Target, a DUF3850 domain-containing protein from Acetobacter: MEHPSRREGVRHKLKIKPSYFAALKRGEKTCEIRLNDRDYRVGDVLDFAPIRDDGTYTGEVATYGVSHVLKDFEGLAEGYVALSLR

Starting binder, an antibody Fv: VH: QVQLVQSGGGVVQPRRSLRLSCAASGFTLSEYAMHWVRQAPGKGLEWVAVISPIGDEIYYADSVKGRFTVSRDNSKNTLYLQMNSLRAEDTSVYYCARGVVTEDDGGNPNNFFDTWGQGTLVTVSS VL: QPVLTQPPSASGSPGQRVTISCSGSSSNIAYYYINWYQQLPGTAPKLLIYSNNKRPSGVPDRFSGSKSGTSASLAISGLQSEDEAVYYCAASERSDSDITVFGGGTKLTVL

This is the structural model for those sequences.
């Protein structure tokens, strides 16, 4: 049996709309849906950076841990995961 | 008007160093991800490096990792590429490019290069 | 890292329509945006199409892009002699990444 707990949590840098970023910071948004081409795992860390409509960075960053990964679920598009954030 | 003006190229021997500069005007360099892309004579485009405004996020192509360093000086609005331990295969025209990210519909963001410098030739020859 | 494959060359006569393909090596490419760059002889690349099918200001509407699954296409209608250039497709190396992969380029000749 493989022991995945020896893998250090991976830090993922992700871009986000400013409105979703604000909802994250208010505690209203607690889930993120993404294509699982990064092999997201519990214990990984997501750094979100808001990007304005004109493509510029606001300069803010907020960091959240992945507490749960929902994958291979019928309600998700093929290859997508839902990430619970803490 | 948005512009990237490059300097610092030249002919250099193998294992030597060279620094390229890319001066930005018409926009604030620290608000964008800034990239280096190179093109060997008669060949296609090869992505080299990026520096993101978020923290110290810098990524390199495997072909240059450990030898090249990207940096910027926000007070001079200038991007740099320090190239150490140069090899013949590093001979290329080097372009700086401004990365733009779109958030079209809440899906996966797209990154593309909307502005390119004029290019500067680096020749590594013994 | 995904590979983007383009034909090395394409050709057409003035007034014709030509298409240039860009095929991704990974099924994940179906979810990524494809961008296109035009490189005229002796010049820097220029953004031609972004996000599969969008034209920046100043690019004529005879240039169009499309994408289906892991394949993308650049179409040039009403071909003109000044369209003679190398065309590159590009995508992120994975979702939400600043690391970029280019296709090998297609040299378009106008006969």
């Amino acid at each position: 049996m493989e022991h995945p707990s020896r893998r250090e949590g991976v830090r993922h840098k992700l871009k986000i709309k400013p409105s979703y970023f604000a909802a994250l910071k208010r505690g209203e948004k607690t889930c993120e849906i993404r294509l699982n081409d990064r092999d997201y795992r519990v214990g990984d860390v997501l750094d979100f950076a808001p990007i304005r409509d004109d493509g510029t960075y606001t300069g803010e960053v907020a960091t959240y841990g992945v507490s749960h990964v929902l994958k291979d679920f019928e309600g998700l598009a093929e290859g997508y995961v839902a990430l619970s954030l803490r | 008007q948005v512009q990237l003006v490059q300097s610092g190229g030249g002919v250099v021997q193998p294992r030597r160093s060279l620094r390229l500069s890319c001066a930005a005007s018409g926009f604030t360099l620290s608000e964008y991800a800034m990239h280096w892309v190179r093109q060997a004579p008669g060949k296609g485009l090869e992505w080299v490096a990026v520096i993101s405004p978020i923290g110290d996020e810098i990524y390199y192509a495997d072909s240059v990792k450990g030898r090249f360093t990207v940096s910027r000086d926000n007070s001079k609005n200038t991007l740099y590429l320090q190239m150490n331990s140069l090899r013949a295969e590093d001979t290329s025209v080097y372009y700086c490019a401004r990365g733009v990210v779109t958030e079209d519909d809440g899906g996966n963001p797209n990154n593309f290069f909307d502005t390119w410098g004029q290019g500067t030739l680096v020749t590594v020859s013994s | 890292q995904p590979v983007l494959t383009q034909p090395p060359s394409a050709s057409g006569s003035p007034g014709q329509r030509v298409t240039i393909s860009c095929s991704g090596s990974s099924s994940n490419i179906a979810y990524y945006y494809i961008n296109w760059y035009q490189q005229l002889p002796g010049t820097a690349p220029k953004l031609l199409i972004y996000s599969n099918n969008k034209r920046p200001s100043g690019v004529p509407d005879r240039f169009s892009g499309s994408k289906s699954g892991t394949s993308a296409s650049l179409a040039i209608s009403g071909l003109q002699s000044e369209d003679e250039a190398v065309y590159y497709c590009a995508a992120s190396e994975r979702s939400d990444s600043d690391i970029t992969v280019f296709g090998g380029g297609t040299k378009l000749t106008v006969l």

The site included a target strand running from Lys13 to Ile16, followed by Lys17, along with Arg34, Leu35, Asp37 and Arg38. Besides these largely charged residues, the target offered nonpolar surface at Ala49, Ile51, Tyr57, Val61 and Tyr80. Nothing here was measured: structures and outcomes alike were computed.

Binder residues are labelled heavy or light, and numbering is sequential along each chain rather than following an antibody scheme.

## Variant 1: light p.Asp98Ile

Light p.Asp98Ile, in CDR-L3, was predicted to be severely detrimental to binding. The aspartate had formed a salt bridge with target Lys15, which isoleucine cannot do. The variant could not be placed reliably on the target, so the missing charge pair was a plausible cause rather than a demonstrated one. The starting sequence remained the working design.

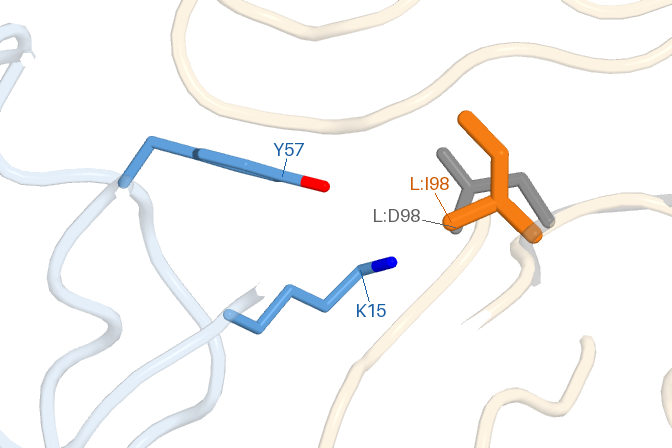
Light p.Asp98Ile laid onto the earlier pose, with the old side chain in gray, the new one in orange, and target Lys15 and Tyr57 in blue. Here and below, any dashes link polar atoms that lie close in one sampled model; the discussion ignores those that don't recur across predictions.

## Variant 2: heavy p.Pro109Arg

Relative to the working design, predicted affinity decreased after heavy p.Pro109Arg. This CDR-H3 proline had rested against target Lys15. Arginine kept that contact and added a hydrogen bond to the lysine's backbone, but it also brought a positive charge close to target Arg34. Repulsion may have outweighed the new bond, and the substitution was dropped.

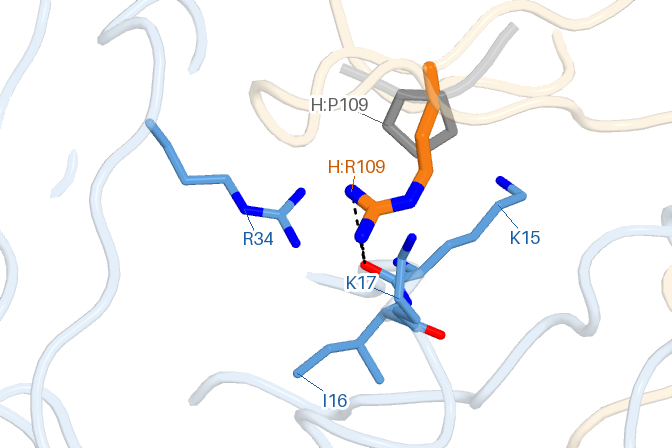
Heavy p.Pro109Arg with target Lys15, Ile16, Lys17 and Arg34.

## Variant 3: heavy p.Glu103Ile

With heavy p.Glu103Ile, modelled engagement with the target likely intensified. The CDR-H3 glutamate had leaned only on target Lys17, without forming a salt bridge. Isoleucine lay against target Lys15, Ile16, Lys17 and Ile51, and neighbouring heavy Asp104 gained a backbone hydrogen bond to target Lys17. Lysines have long hydrocarbon stems, so this patch probably suited a branched nonpolar residue despite its charge. The substitution entered the working design.

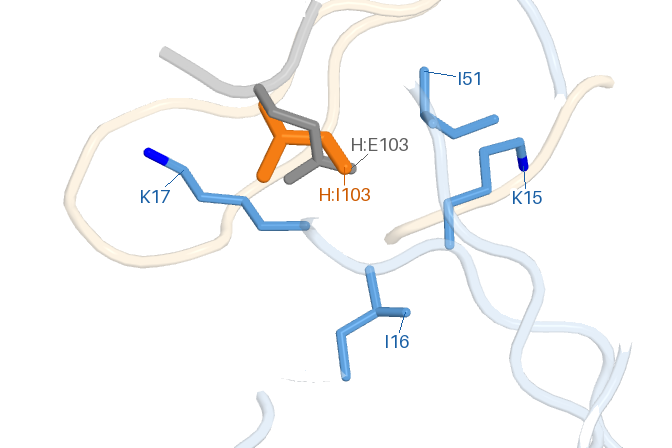
Heavy p.Glu103Ile with target Lys15, Ile16, Lys17 and Ile51.

## Variant 4: light p.Arg94Phe

Taking on light p.Arg94Phe brought a large predicted loss of binding. The CDR-L3 arginine had sat against target Arg38 despite their like charges, whereas phenylalanine only grazed target Asp37. Heavy Ile54 also lost contact with target Tyr57, and heavy Asp104 its bond to target Lys17. The arginine's packing apparently mattered more than any repulsion, and it stayed.

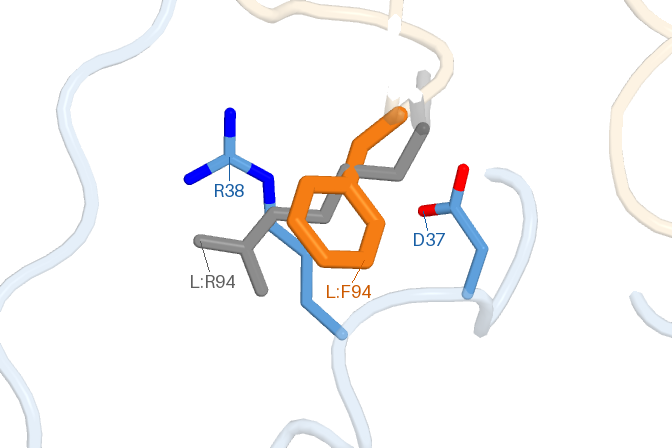
Light p.Arg94Phe with target Asp37 and Arg38.

## Variant 5: light p.Asp96Asn

Light p.Asp96Asn was flagged for a possible large loss of computed affinity. This CDR-L3 aspartate had formed salt bridges with target Lys15 and Arg34, nestled against Leu14 and Lys15, and hydrogen-bonded to the Lys15 backbone, while its own backbone bonded to target Arg38. Asparagine, similar in size but neutral, held no consistent contact.

Heavy Ile54, heavy Asp104 and light Tyr31 lost interactions too, suggesting that the aspartate helped seat the whole Fv. It was retained.

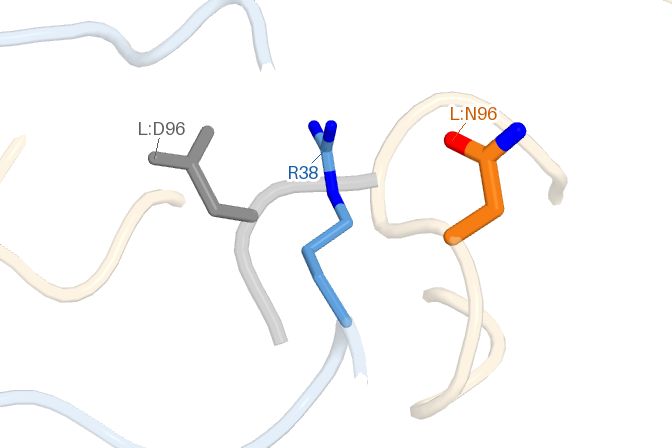
Light p.Asp96Asn near target Arg38, with the old binder laid onto the new pose.

## Variant 6: heavy p.Pro109Ser and light p.Tyr32Trp

Together, heavy p.Pro109Ser and light p.Tyr32Trp roughly matched the working design in predicted binding. Serine only brushed target Lys15, where proline had made firmer contact. In CDR-L1, tyrosine had touched target Leu35 and hydrogen-bonded to Asp37, while tryptophan simply lay against Asp37. The bond from heavy Asp104 to target Lys17 also disappeared. The contacts did not explain why these losses were tolerated, and neither substitution was kept.

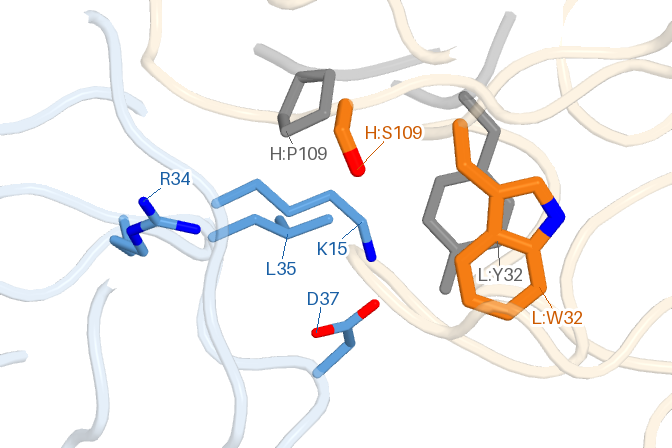
Light p.Tyr32Trp and heavy p.Pro109Ser with target Lys15, Arg34, Leu35 and Asp37.

## Variant 7: light p.Ser97Asp

For predicted binding, light p.Ser97Asp was about neutral. Both residues at this CDR-L3 position merely skimmed target Lys15 and Arg38, and the variant lost the backbone hydrogen bond from light Ser95 to target Arg38. Being near basic residues was evidently not enough to give the new acid a salt bridge. The working design kept serine.

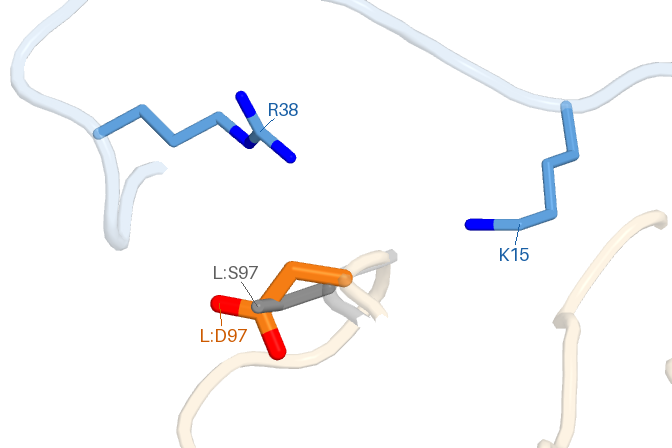
Light p.Ser97Asp with target Lys15 and Arg38.

## Variant 8: light p.Asp96Tyr

Expected affinity fell far below that of the working design after light p.Asp96Tyr. No trustworthy bound arrangement emerged, so the new contacts were unknown. Tyrosine lacked the charge that had paired with target Lys15 and Arg34, and its ring may also have been too bulky for the space. The variant was discarded.

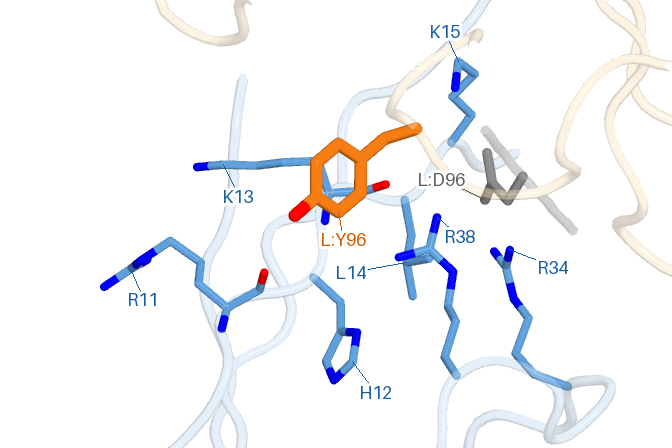
Light p.Asp96Tyr laid onto the earlier pose, with target residues including Leu14, Lys15, Arg34 and Arg38.

## Variant 9: light p.Asn28Arg

The light p.Asn28Arg variant's modelled engagement likely remained steady. The CDR-L1 asparagine had been just within reach of target Leu35 and Asp37. Arginine settled against Asp37 but formed no salt bridge, and such a peripheral contact probably added little. It was not carried forward.

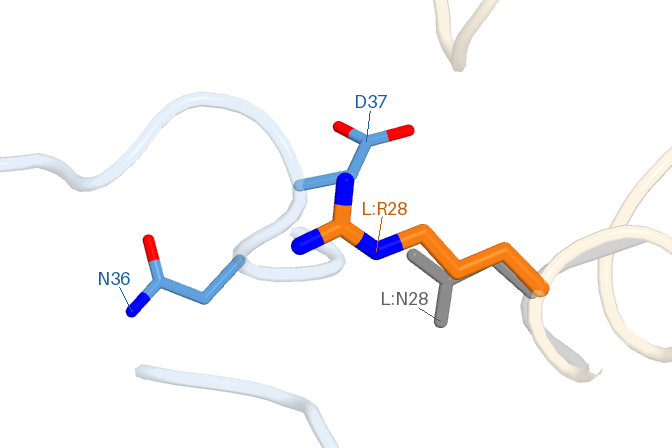
Light p.Asn28Arg with target Asn36 and Asp37.

## Variant 10: light p.Ser95Pro

Giving the binder light p.Ser95Pro resulted in a predicted loss of binding. The CDR-L3 serine had hydrogen-bonded to target Asp37 and Arg38 through its backbone, and to Asp37 through its hydroxyl. Proline, with neither a hydroxyl nor a backbone NH, only rested on Asp37. Light Tyr32 lost its own bond to that residue, and heavy Ile54 and Asp104 each lost an interaction. Disruption of this polar network was the likely cost, and serine stayed.

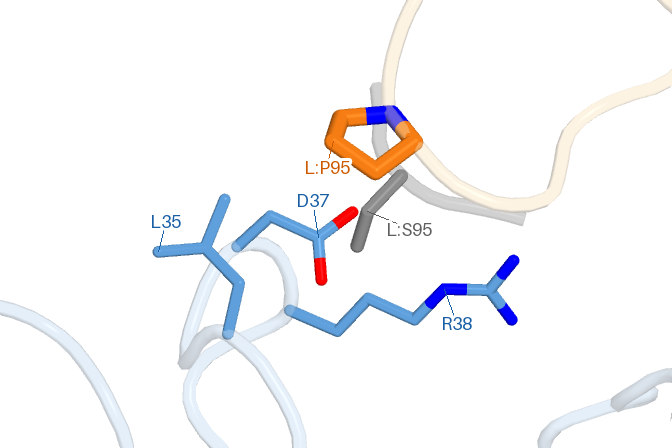
Light p.Ser95Pro with target Leu35, Asp37 and Arg38.

## Variant 11: heavy p.Pro53Lys

The prediction for heavy p.Pro53Lys flagged a possible affinity loss. Both proline and lysine lay against target Tyr57, so the contacts did not account for the difference. Proline may have helped hold CDR-H2 in shape, and it remained in the working design.

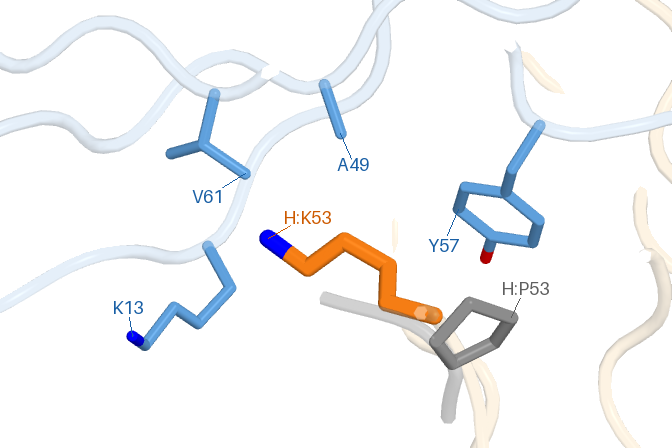
Heavy p.Pro53Lys with target Lys13, Ala49, Tyr57 and Val61.

## Variant 12: light p.Tyr31Arg

Light p.Tyr31Arg underperformed the working design in computed binding. Arginine preserved this CDR-L1 position's contact with target Leu35 and its hydrogen bond to the backbone of target Glu78. However, it no longer met target Tyr80, and heavy Ile54 came away from target Tyr57. The contact between the two aromatic rings seemed to matter, and tyrosine was kept.

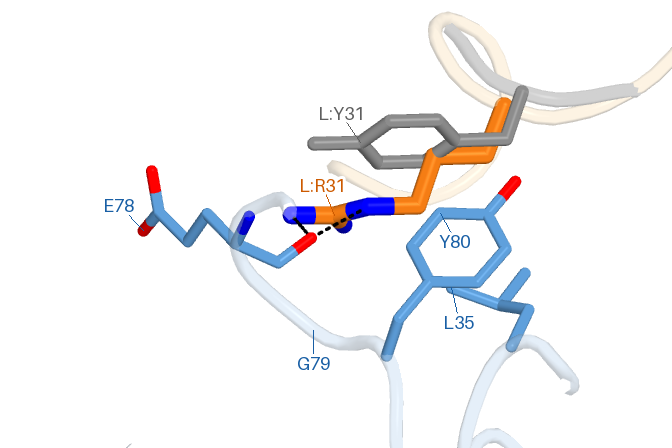
Light p.Tyr31Arg with target Leu35, Glu78, Gly79 and Tyr80.

## Variant 13: light p.Asp96Glu

Light p.Asp96Glu was strongly detrimental to modelled binding. Glutamate still touched target Leu14, hydrogen-bonded with Lys15 and formed a salt bridge with Arg34. It gave up the salt bridge to target Lys15, the packing against it and the backbone bond to Arg38, while heavy Ile54 again left target Tyr57. Taken with the asparagine and tyrosine results, this suggested that the position needed both a negative charge and aspartate's short reach. The working design was unchanged.

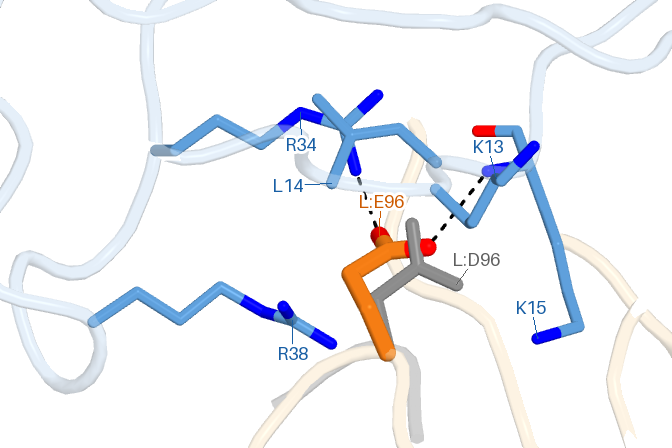
Light p.Asp96Glu with target Lys13, Leu14, Lys15, Arg34 and Arg38.

## Variant 14: heavy p.Ser52Asn and p.Glu57Trp

Predicted affinity increased over the working design following heavy p.Ser52Asn and p.Glu57Trp, both in CDR-H2. Serine had scarcely reached target Tyr57, whereas asparagine sat against it and made a hydrogen bond. Tryptophan surrendered glutamate's salt bridge with target Lys13 but lay across both Lys13 and Ala49. Heavy Asp56 picked up a salt bridge and a backbone hydrogen bond to that lysine, although heavy Ile54 lost contact with target Tyr57.

Broader packing, with a neighbour taking over the charge pair, could explain the gain. Neither substitution was tested alone, so the credit belonged to the pair, and both were carried forward.

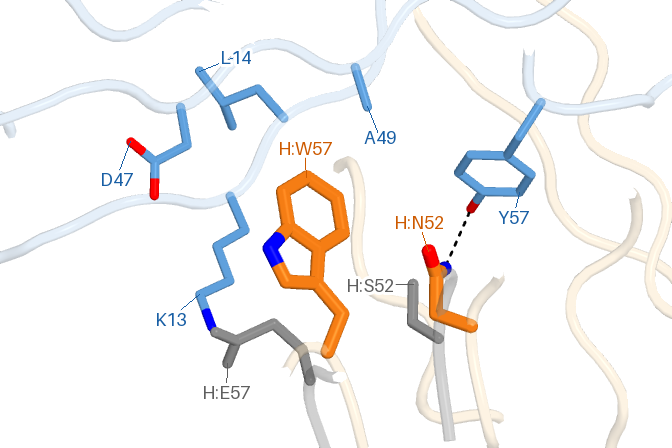
Heavy p.Glu57Trp and p.Ser52Asn with target Lys13, Leu14, Asp47, Ala49 and Tyr57.

## Variant 15: heavy p.Ile54Phe

Modelled engagement likely faded with heavy p.Ile54Phe. In the working design, this CDR-H2 isoleucine touched target Gly59 and Val61, and phenylalanine added Ala49, Tyr57 and Glu60. Light Arg94 also gained contact with target Asp37. Against that, heavy Asn52 lost its packing with target Tyr57, and light Ser95 its backbone bond to target Arg38. The ring may have won its wider footprint by displacing better interactions, and isoleucine stayed.

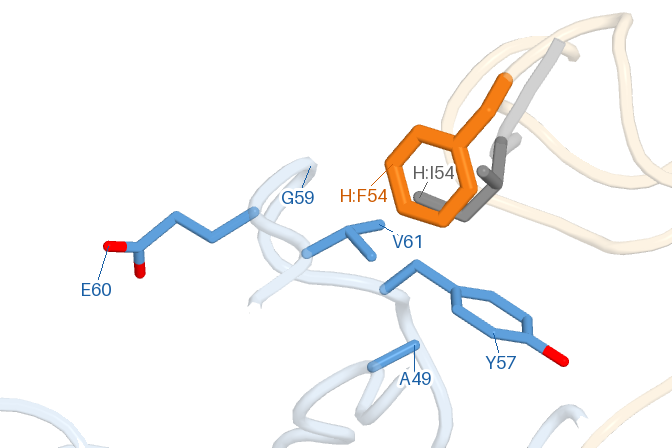
Heavy p.Ile54Phe with target Ala49, Tyr57, Gly59, Glu60 and Val61.

## Variant 16: heavy p.Pro109Val

Introducing heavy p.Pro109Val gave a predicted improvement in binding. By this stage the proline made only glancing contact with target Arg34, and valine restored packing against target Lys15. A compact nonpolar side chain plausibly supplied the contact that serine had mostly lacked, without arginine's competing charge. The substitution was kept.

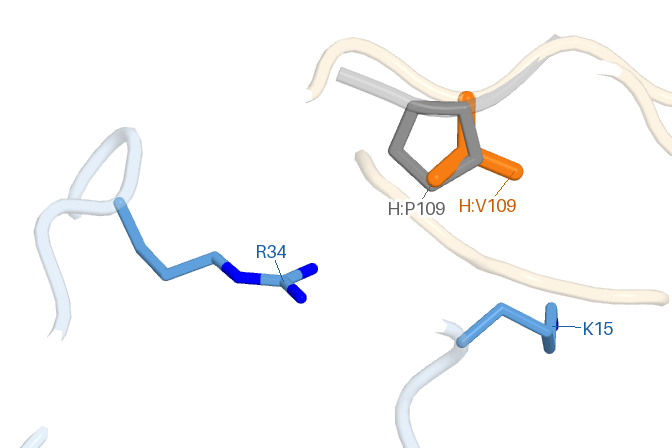
Heavy p.Pro109Val with target Lys15 and Arg34.

## The resulting design and the target's preferences

The best design carried heavy p.Ser52Asn, p.Glu57Trp, p.Glu103Ile and p.Pro109Val with an unchanged light chain, and was predicted to bind far better than the start.

Its sequence was: VH: QVQLVQSGGGVVQPRRSLRLSCAASGFTLSEYAMHWVRQAPGKGLEWVAVINPIGDWIYYADSVKGRFTVSRDNSKNTLYLQMNSLRAEDTSVYYCARGVVTIDDGGNVNNFFDTWGQGTLVTVSS VL: QPVLTQPPSASGSPGQRVTISCSGSSSNIAYYYINWYQQLPGTAPKLLIYSNNKRPSGVPDRFSGSKSGTSASLAISGLQSEDEAVYYCAASERSDSDITVFGGGTKLTVL

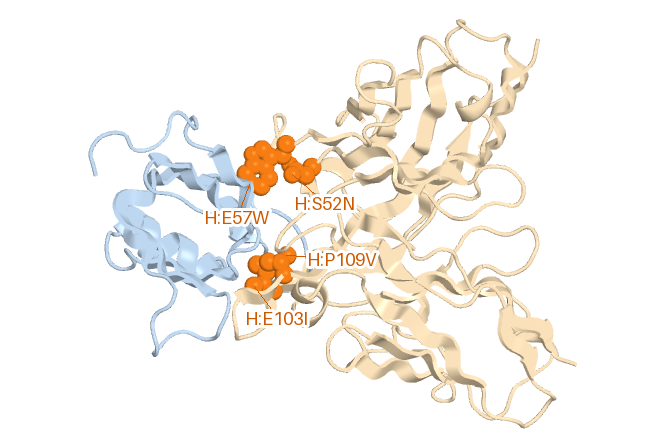
The final complex, with the target in pale blue, the binder in pale orange and side chains that differ from the start as orange spheres.

On the light chain, the predictions favored a precise polar anchor: Asp96 paired with target Lys15 and Arg34, Asp98 paired with target Lys15, and Ser95 hydrogen-bonded to target Asp37 and Arg38. They also favored keeping light Arg94 against target Arg38 and the ring of light Tyr31 against target Tyr80.

The predicted gains came from the heavy chain. Branched nonpolar residues suited heavy positions 103 and 109, along target Lys15. Heavy Asn52 and Trp57 were favored as a pair, with the former on target Tyr57 and the latter across target Lys13, Asp47 and Ala49 in the final model. Heavy Pro53 and Ile54 each fared better than the replacement tried.

The predictions argued against altering the charge or length of light Asp96, removing the acid at light 98, putting proline at light 95, placing a positive charge at heavy 109, or fitting a bulky ring at heavy 54. Complementary charges at the rim, at light 28 and 97, brought no expected benefit. Overall, they favored preserving the light chain's polar network while adding well-fitted packing from the heavy chain.